# Minibinder mutations against a Sinomicrobium response regulator

The target was a response regulator from Sinomicrobium, possibly a single domain of it.

Target sequence: MKRTFFKLAIVDDDEYSIKLFEKTVKEIKLWVGLMVFRNESELTAYLSDRQNNVPNILFLKLNLPDKNVLVYLQELRKQQRLQNTLITVYSVTASEESIEEVFVNGANIYMDQPRTYEEFKTVLEKVLKINFQYLESNLNIENFLYRI

Starting binder: MEELTDEEVKEKKDDFLMFLGYLARELSDSEEELDEFRAAIDELADLLEEKPDKKAARKFLKNVNVAKILKEVKGKKGGLRRFLKRVKRFLKRL

A model of the two together, with the target as the first chain:
Amino acid sequence: MKRTFFKLAIVDDDEYSIKLFEKTVKEIKLWVGLMVFRNESELTAYLSDRQNNVPNILFLKLNLPDKNVLVYLQELRKQQRLQNTLITVYSVTASEESIEEVFVNGANIYMDQPRTYEEFKTVLEKVLKINFQYLESNLNIENFLYRI
Amino acid sequence: MEELTDEEVKEKKDDFLMFLGYLARELSDSEEELDEFRAAIDELADLLEEKPDKKAARKFLKNVNVAKILKEVKGKKGGLRRFLKRVKRFLKRL
């Protein structure tokens, strides 16, 4: 029986990025499950069911076609169930203003979109380390802000 | 200290076991060593899931954290082996 201790969620509409994320999670050899959502509405529907487990870590693509990510971040951060969820936002390109707004609205981590398996592996390792630093601390998650 | 809810216990259990997995991955020099650590961690998971209502196990999970684990393990695979054996012995007595 395959056991999962941590749940990761990704919201991304690009099949290539999704496949690289899936490969990275499989090959890192940790008890990590990956939930894939193709748009923000799918994640919202998932979270509306109180029986569904919330993710420990959420990866959110900045430029999705359905909703403005800044508005969506505000919506996510109003949910008490997500108060301990690390939110990582990523994009191919973003202005410094957009990156600042991402943090203001509740993201913990901003990163350039990884494009190779090695880049995804490195990012996942860094995000996991940050998560354990948060778990070690007595600080609120809002104090954990990183650009990687 | 007040007792944790069932959800809080599950969260602390998952965090604890995941961190041990993360340490095992960081400290192992081979796939064989990693597989040995993962088997030991799976055994701890079985023990914790077997008796989720045991007061001593819940108290253990309430009080364990990343800092305490790192202090005992000291970044060495031998430390992790000893930690895993000590916790296994503790859980089996319950």
């Amino acid at each position: 029986m395959k056991r999962t201790f941590f749940k990761l969620a990704i919201v991304d509409d690009d099949e290539y990025s999704i496949k690289l994320f899936e490969k990275t999670v499989k090959e890192i050899k940790l008890w990590v499950g990956l939930m894939v959502f193709r748009n923000e509405s799918e994640l919202t529907a998932y979270l509306s069911d109180r029986q569904n487990n919330v993710p420990n870590i959420l990866f959110l693509k900045l430029n999705l076609p359905d909703k403005n990510v800044l508005v969506y971040l505000q919506e996510l951060r109003k949910q008490q169930r997500l108060q301990n969820t690390l939110i990582t936002v990523y994009s191919v390109t973003a202005s410094e203003e957009s990156i600042e707004e991402v943090f203001v609205n509740g993201a913990n981590i901003y990163m350039d979109q990884p494009r190779t398996y090695e880049e995804f592996k490195t990012v996942l390792e860094k995000v996991l380390k940050i998560n354990f630093q948060y778990l070690e601390s007595n600080l609120n998650i809002e104090n954990f802000l990183y650009r990687i | 200290m007040e007792e944790l809810t069932d959800e809080e216990v599950k969260e602390k259990k998952d965090d604890f076991l995941m961190f041990l997995g993360y340490l095992a991955r960081e400290l192992s020099d081979s796939e064989e060593e990693l597989d040995e650590f993962r088997a030991a961690i799976d055994e701890l998971a079985d023990l914790l899931e077997e008796k989720p209502d045991k007061k001593a196990a819940r108290k253990f999970l309430k009080n364990v954290n990343v800092a305490k684990i790192l202090k005992e393990v000291k970044g060495k695979k031998g430390g992790l082996r000893r930690f895993l054996k000590r916790v296994k012995r503790f859980l089996k007595r319950l």

All structures and changes in binding described here were computed, and none was measured.

1. R25W was predicted to bind worse than the starting design, which served as the first reference. In binder helix 1, Arg25 had formed a salt bridge with target Glu125. Tryptophan kept the contacts with target Ile28 and Leu30 but could only rest against the glutamate. The binder also shifted, drawing its Met18 off target Leu30 and Val32, so either the lost charge or the added bulk may have been responsible.

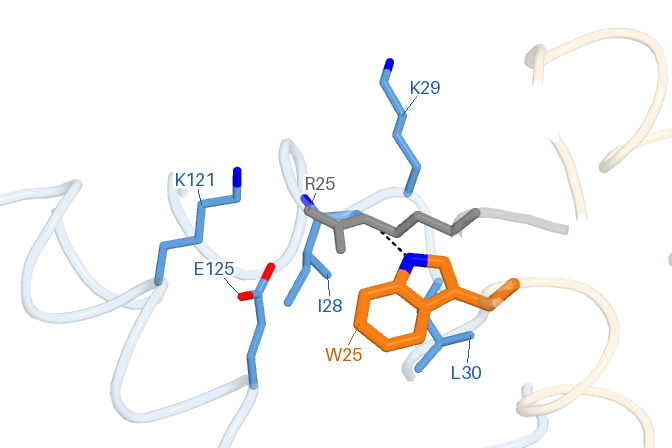
R25W near target Ile28, Leu30 and Glu125, with the old side chain gray, the new one orange and target residues blue. Only one of the repeated predictions is pictured each time, with dashes for its possible hydrogen bonds; only those that persist from model to model count as bonds in the text.

2. N65S improved predicted binding and became the reference. This binder loop position had made no lasting contact, and serine only grazed target Glu136. The benefit was probably indirect: neighboring binder Val66 gained a backbone hydrogen bond to Glu136, and binder Asp35 formed a salt bridge with target Lys29.

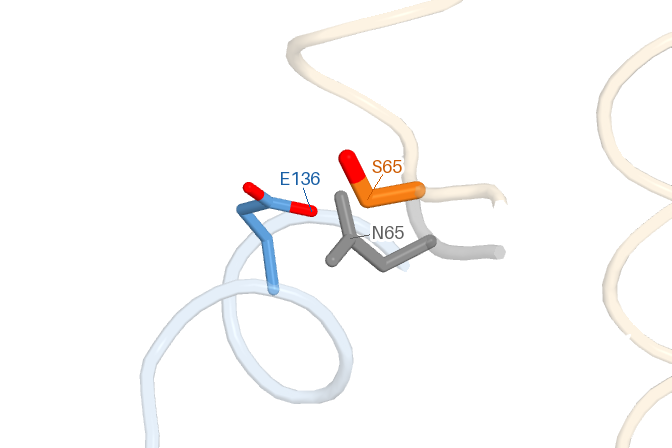
N65S beside target Glu136.

3. V66R left predicted binding about the same, and the reference kept valine. In binder helix 4, arginine preserved the packing and backbone hydrogen bond with target Glu136, while reaching target Phe132 and the backbone of Asn131. Binder Met18 and Tyr22 lost touch with target Leu128, perhaps offsetting those gains.

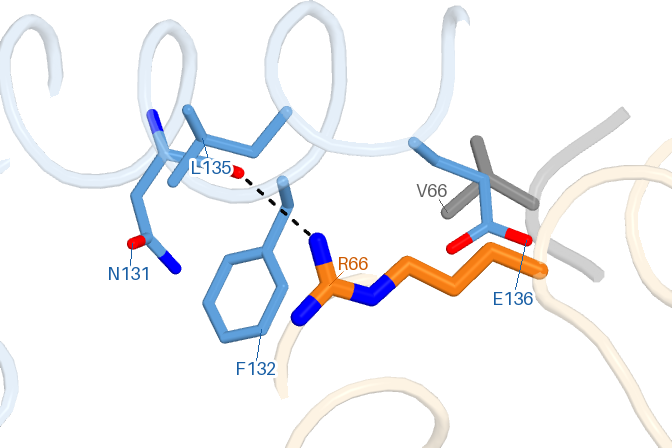
V66R with target Asn131, Phe132 and Glu136.

4. With L34F, the design was predicted to bind better, and the reference now carried N65S+L34F. Leu34 in binder helix 2 had lain against target Lys29, whereas phenylalanine also reached Leu30. The broader ring plausibly covered more of this loop's nonpolar surface. The gain came even though binder Arg25 lost its salt bridge with target Glu125.

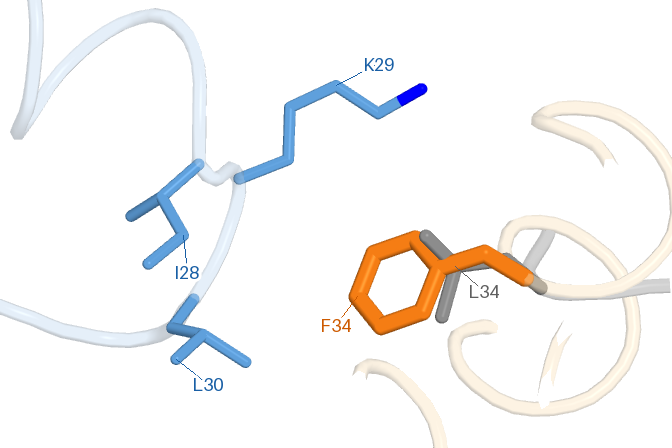
L34F at target Lys29 and Leu30.

5. A45G made predicted binding far worse. Ala45 in binder helix 2 had fitted against target Arg3 and Phe5, while glycine hardly reached Arg3 and left Phe5. Removing the methyl group probably opened a gap, and glycine's flexibility may also have weakened the helix.

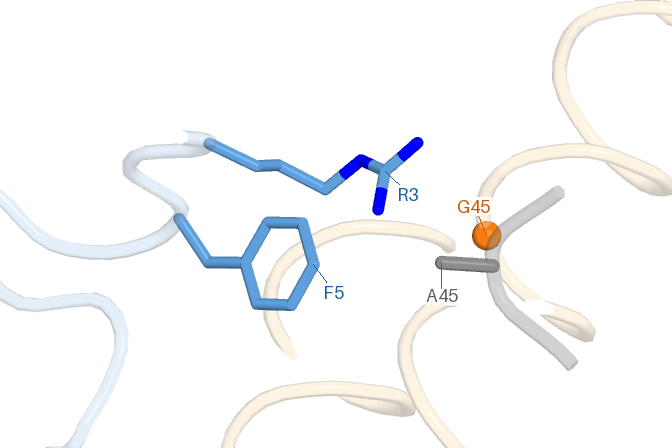
A45G opposite target Arg3 and Phe5.

6. The M18A design was predicted to bind worse. From binder helix 1, methionine had stretched across a hydrophobic patch formed by target Phe6, Leu30, Val32, Leu128 and Phe132. Alanine touched only the phenylalanines and seemed too short to fill the site.

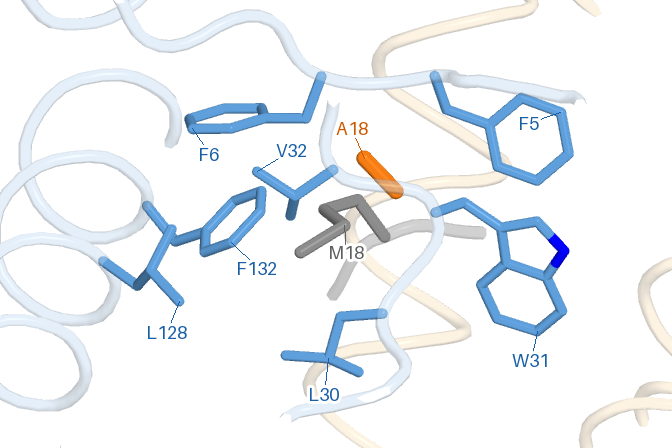
M18A among target Phe6, Leu30, Val32, Leu128 and Phe132.

7. V66R, now added to N65S+L34F, again made little difference to predicted binding and was not kept. Arginine retained valine's contacts with target Glu136, added a salt bridge to it and hydrogen-bonded to the backbone of target Phe132. Meanwhile, binder Asp15 parted from target Leu135, and binder Met18 from target Leu128. Extra polar contacts brought no net benefit.

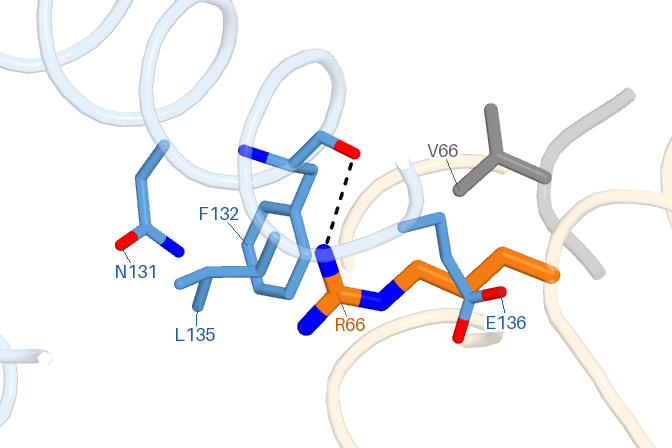
V66R with target Phe132, Leu135 and Glu136.

8. For I41L, the prediction was far worse binding. Both side chains lay against target Trp31 from binder helix 2, so the contacts did not explain the size of the loss. Isoleucine branches closer to the backbone than leucine, and that shape may have fitted the indole ring more closely.

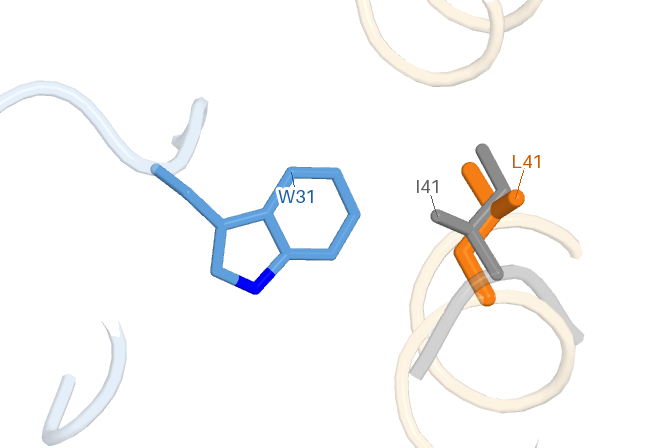
I41L against target Trp31.

9. M18V was predicted to bind far worse. Valine touched target Phe5 and Phe6 but gave up methionine's contacts with Leu30, Val32, Leu128 and Phe132. Binder Asp42 also lost a backbone hydrogen bond with target Arg3. Valine is both short and less suited to helices than alanine, which may explain why it fared worse than M18A.

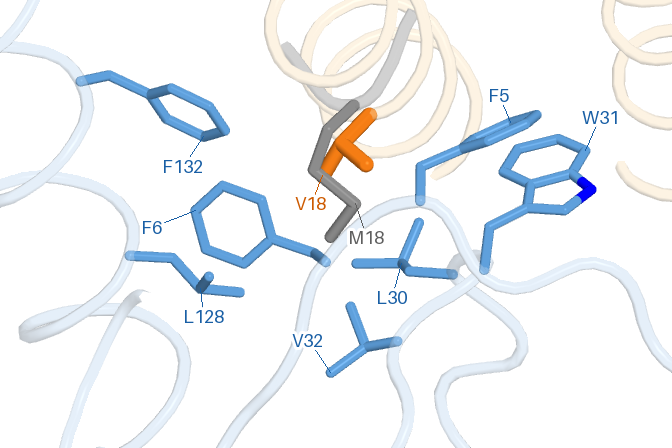
M18V near target Phe5, Phe6, Leu30, Val32, Leu128 and Phe132.

10. F19S gave worse predicted binding. Phe19 in binder helix 1 had met target Phe132 ring to ring. Serine still touched it but offered little nonpolar surface, and neighboring binder Met18 lost target Leu128 and Phe132. The aromatic side chain thus appeared to support the packing around it.

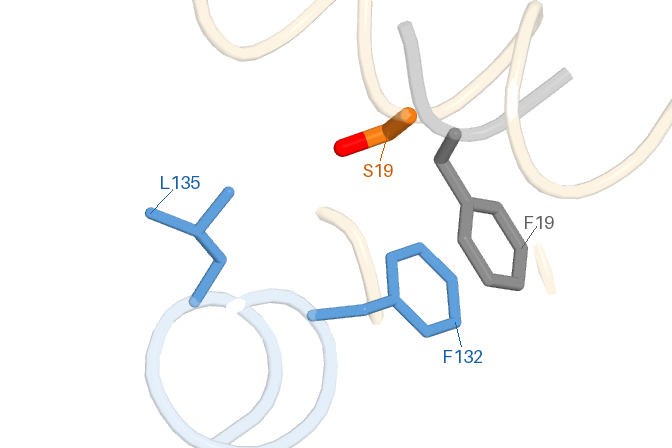
F19S beside target Phe132 and Leu135.

11. After E26A, predicted binding was essentially unchanged, and the reference kept glutamate. Glu26 in binder helix 1 had sat close to the like charge of target Glu125, while alanine made no persistent contact. Any repulsion between the acids was probably minor.

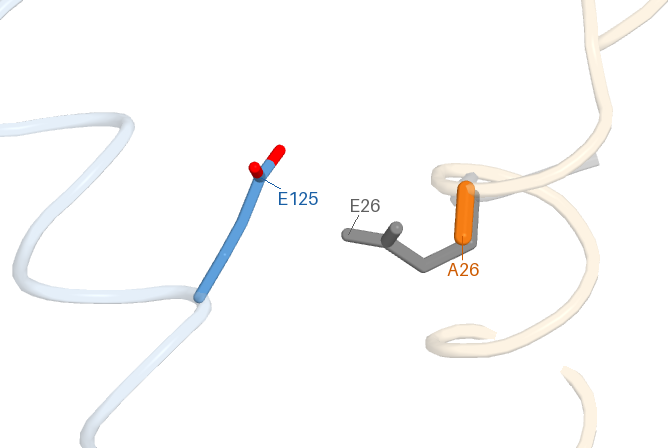
E26A near target Glu125.

12. R38L was predicted to bind far worse. Arg38 in binder helix 2 had hydrogen-bonded to the backbone of target Lys29 and lain against Trp31. Leucine touched both residues but could not make that bond, and binder Asp42 lost its hydrogen bond to Trp31. Nonpolar contact alone seemed a poor substitute.

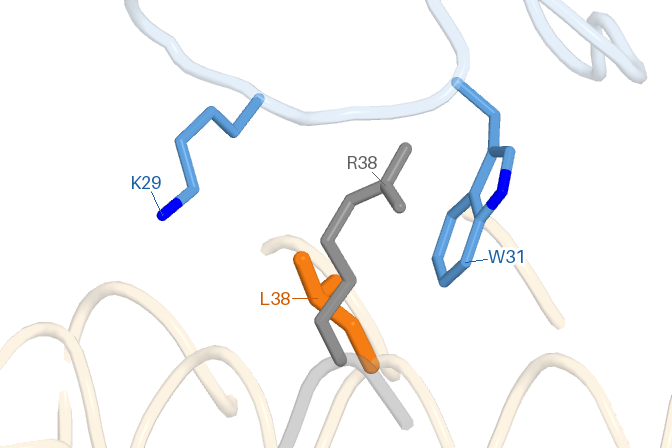
R38L with target Lys29 and Trp31.

13. Under V66K, predicted binding was worse. Lysine reached target Phe132 but lost valine's packing and backbone hydrogen bond with Glu136, and binder helix 1 shed some contacts too. Arginine had kept its hold on Glu136 without a penalty, suggesting that this contact mattered more than a positive charge.

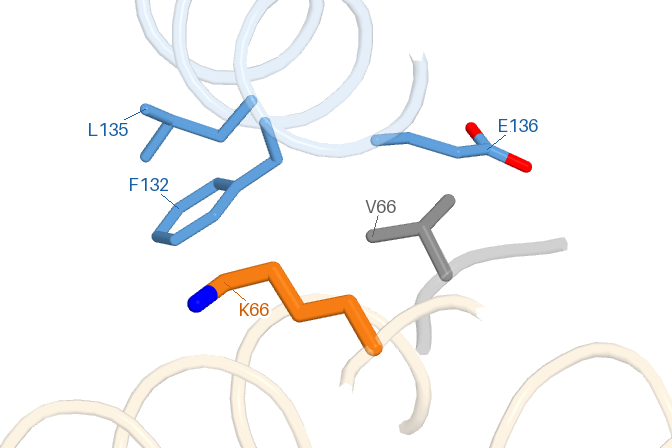
V66K near target Phe132 and Glu136.

14. F19N led to far worse predicted binding. Like serine, asparagine stayed against target Phe132 while binder Met18 lost target Leu128 and Phe132. Binder Asp15 also left target Leu135. A polar group again seemed ill suited to this hydrophobic surface, although the contacts did not clearly show why asparagine cost more.

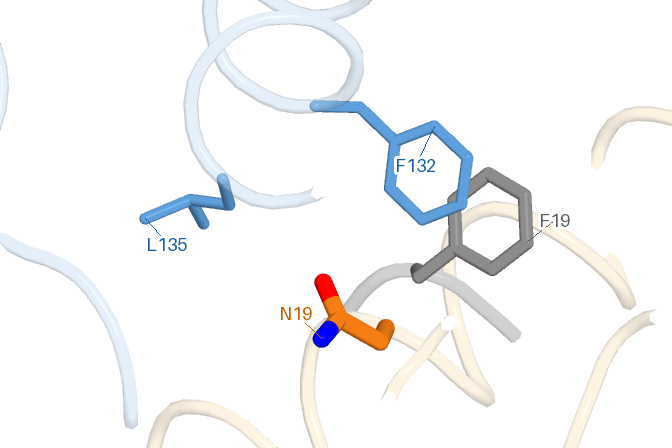
F19N beside target Phe132 and Leu135.

15. The M18P design was predicted to bind far worse, and no reliable bound arrangement emerged, so its contacts could not be compared. Proline lacks both methionine's reach and the backbone NH that a helix needs. It probably distorted binder helix 1 where it met the target's hydrophobic patch.

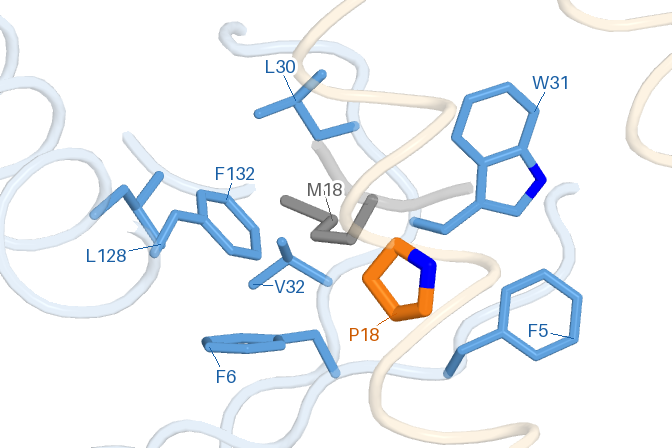
M18P with target Phe6, Leu30, Val32, Leu128 and Phe132.

16. R38E was predicted to bind worse. Glutamate stayed on target Trp31 and reached Met1 but, like leucine, lost the hydrogen bond to the Lys29 backbone. That shared loss suggested a need for a long hydrogen-bond donor. New contacts from binder Met18 and Phe34 to target Trp31 may have made the setback milder than with leucine.

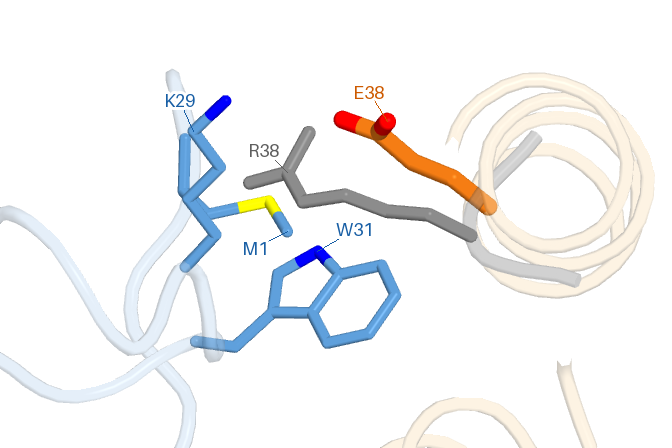
R38E with target Met1, Lys29 and Trp31.

17. With L17Y, predicted binding became far worse. Tyrosine in binder helix 1 touched target Phe5, as leucine had. However, binder Met18 traded target Leu128 for Phe5 and Trp31, and binder Arg25 stopped packing against target Ile28. The larger ring may have pushed the helix out of its favored position.

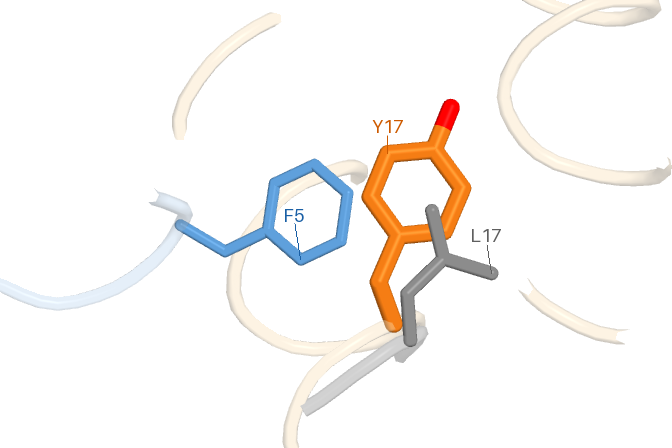
L17Y against target Phe5.

18. E26N was predicted to bind about as well as the reference and was not adopted. Asparagine removed the negative charge near target Glu125 and only brushed that residue. As with alanine, relieving the apparent repulsion achieved little.

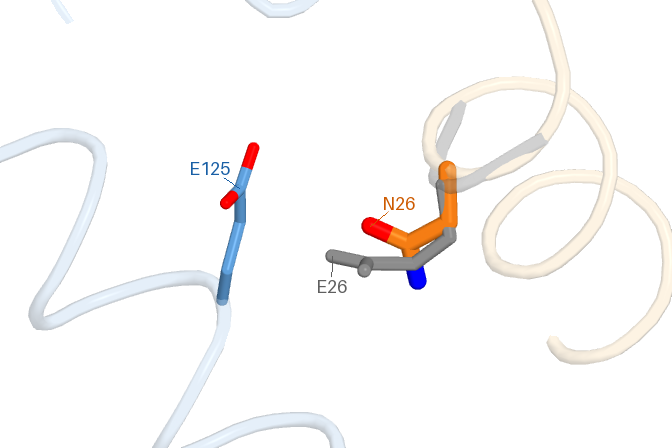
E26N near target Glu125.

The best design overall was N65S+L34F, with a confidently modelled interface and far better predicted binding than the starting design.

Final binder: MEELTDEEVKEKKDDFLMFLGYLARELSDSEEEFDEFRAAIDELADLLEEKPDKKAARKFLKNVSVAKILKEVKGKKGGLRRFLKRVKRFLKRL

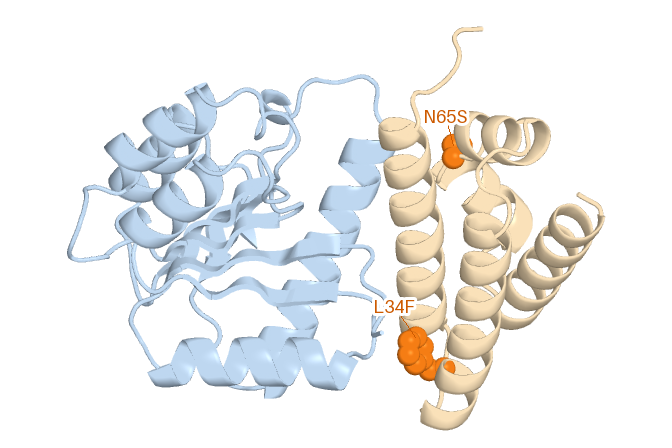
The final complex, with the target pale blue, the binder pale orange and the N65S+L34F side chains as orange spheres.

On binder helix 1, the predictions favored a long, flexible, nonpolar Met18 across target Phe6, Leu30, Val32, Leu128 and Phe132. They also favored aromatic Phe19 against target Phe132, leucine over tyrosine at binder position 17 against target Phe5, and arginine over tryptophan at binder position 25 beside target Ile28.

On helix 2, they favored binder Phe34 over target Lys29 and Leu30, binder Arg38 bonding to the target Lys29 backbone, binder Ile41 against target Trp31, and binder Ala45 against target Arg3 and Phe5. Binder acids paired with target Arg3 and Lys29 throughout the final interface's helix 2, though they were never mutated. Near target Glu136, the predictions favored binder Ser65 followed by a residue that preserved the backbone hydrogen bond, such as valine or arginine.

The binder changes that the predictions disfavored were short side chains or proline at 18, small polar ones at 19, loss of the donor at 38, leucine at 41, glycine at 45 and lysine at 66. Neither neutralizing binder Glu26 nor adding polar contacts through Arg66 improved predicted binding.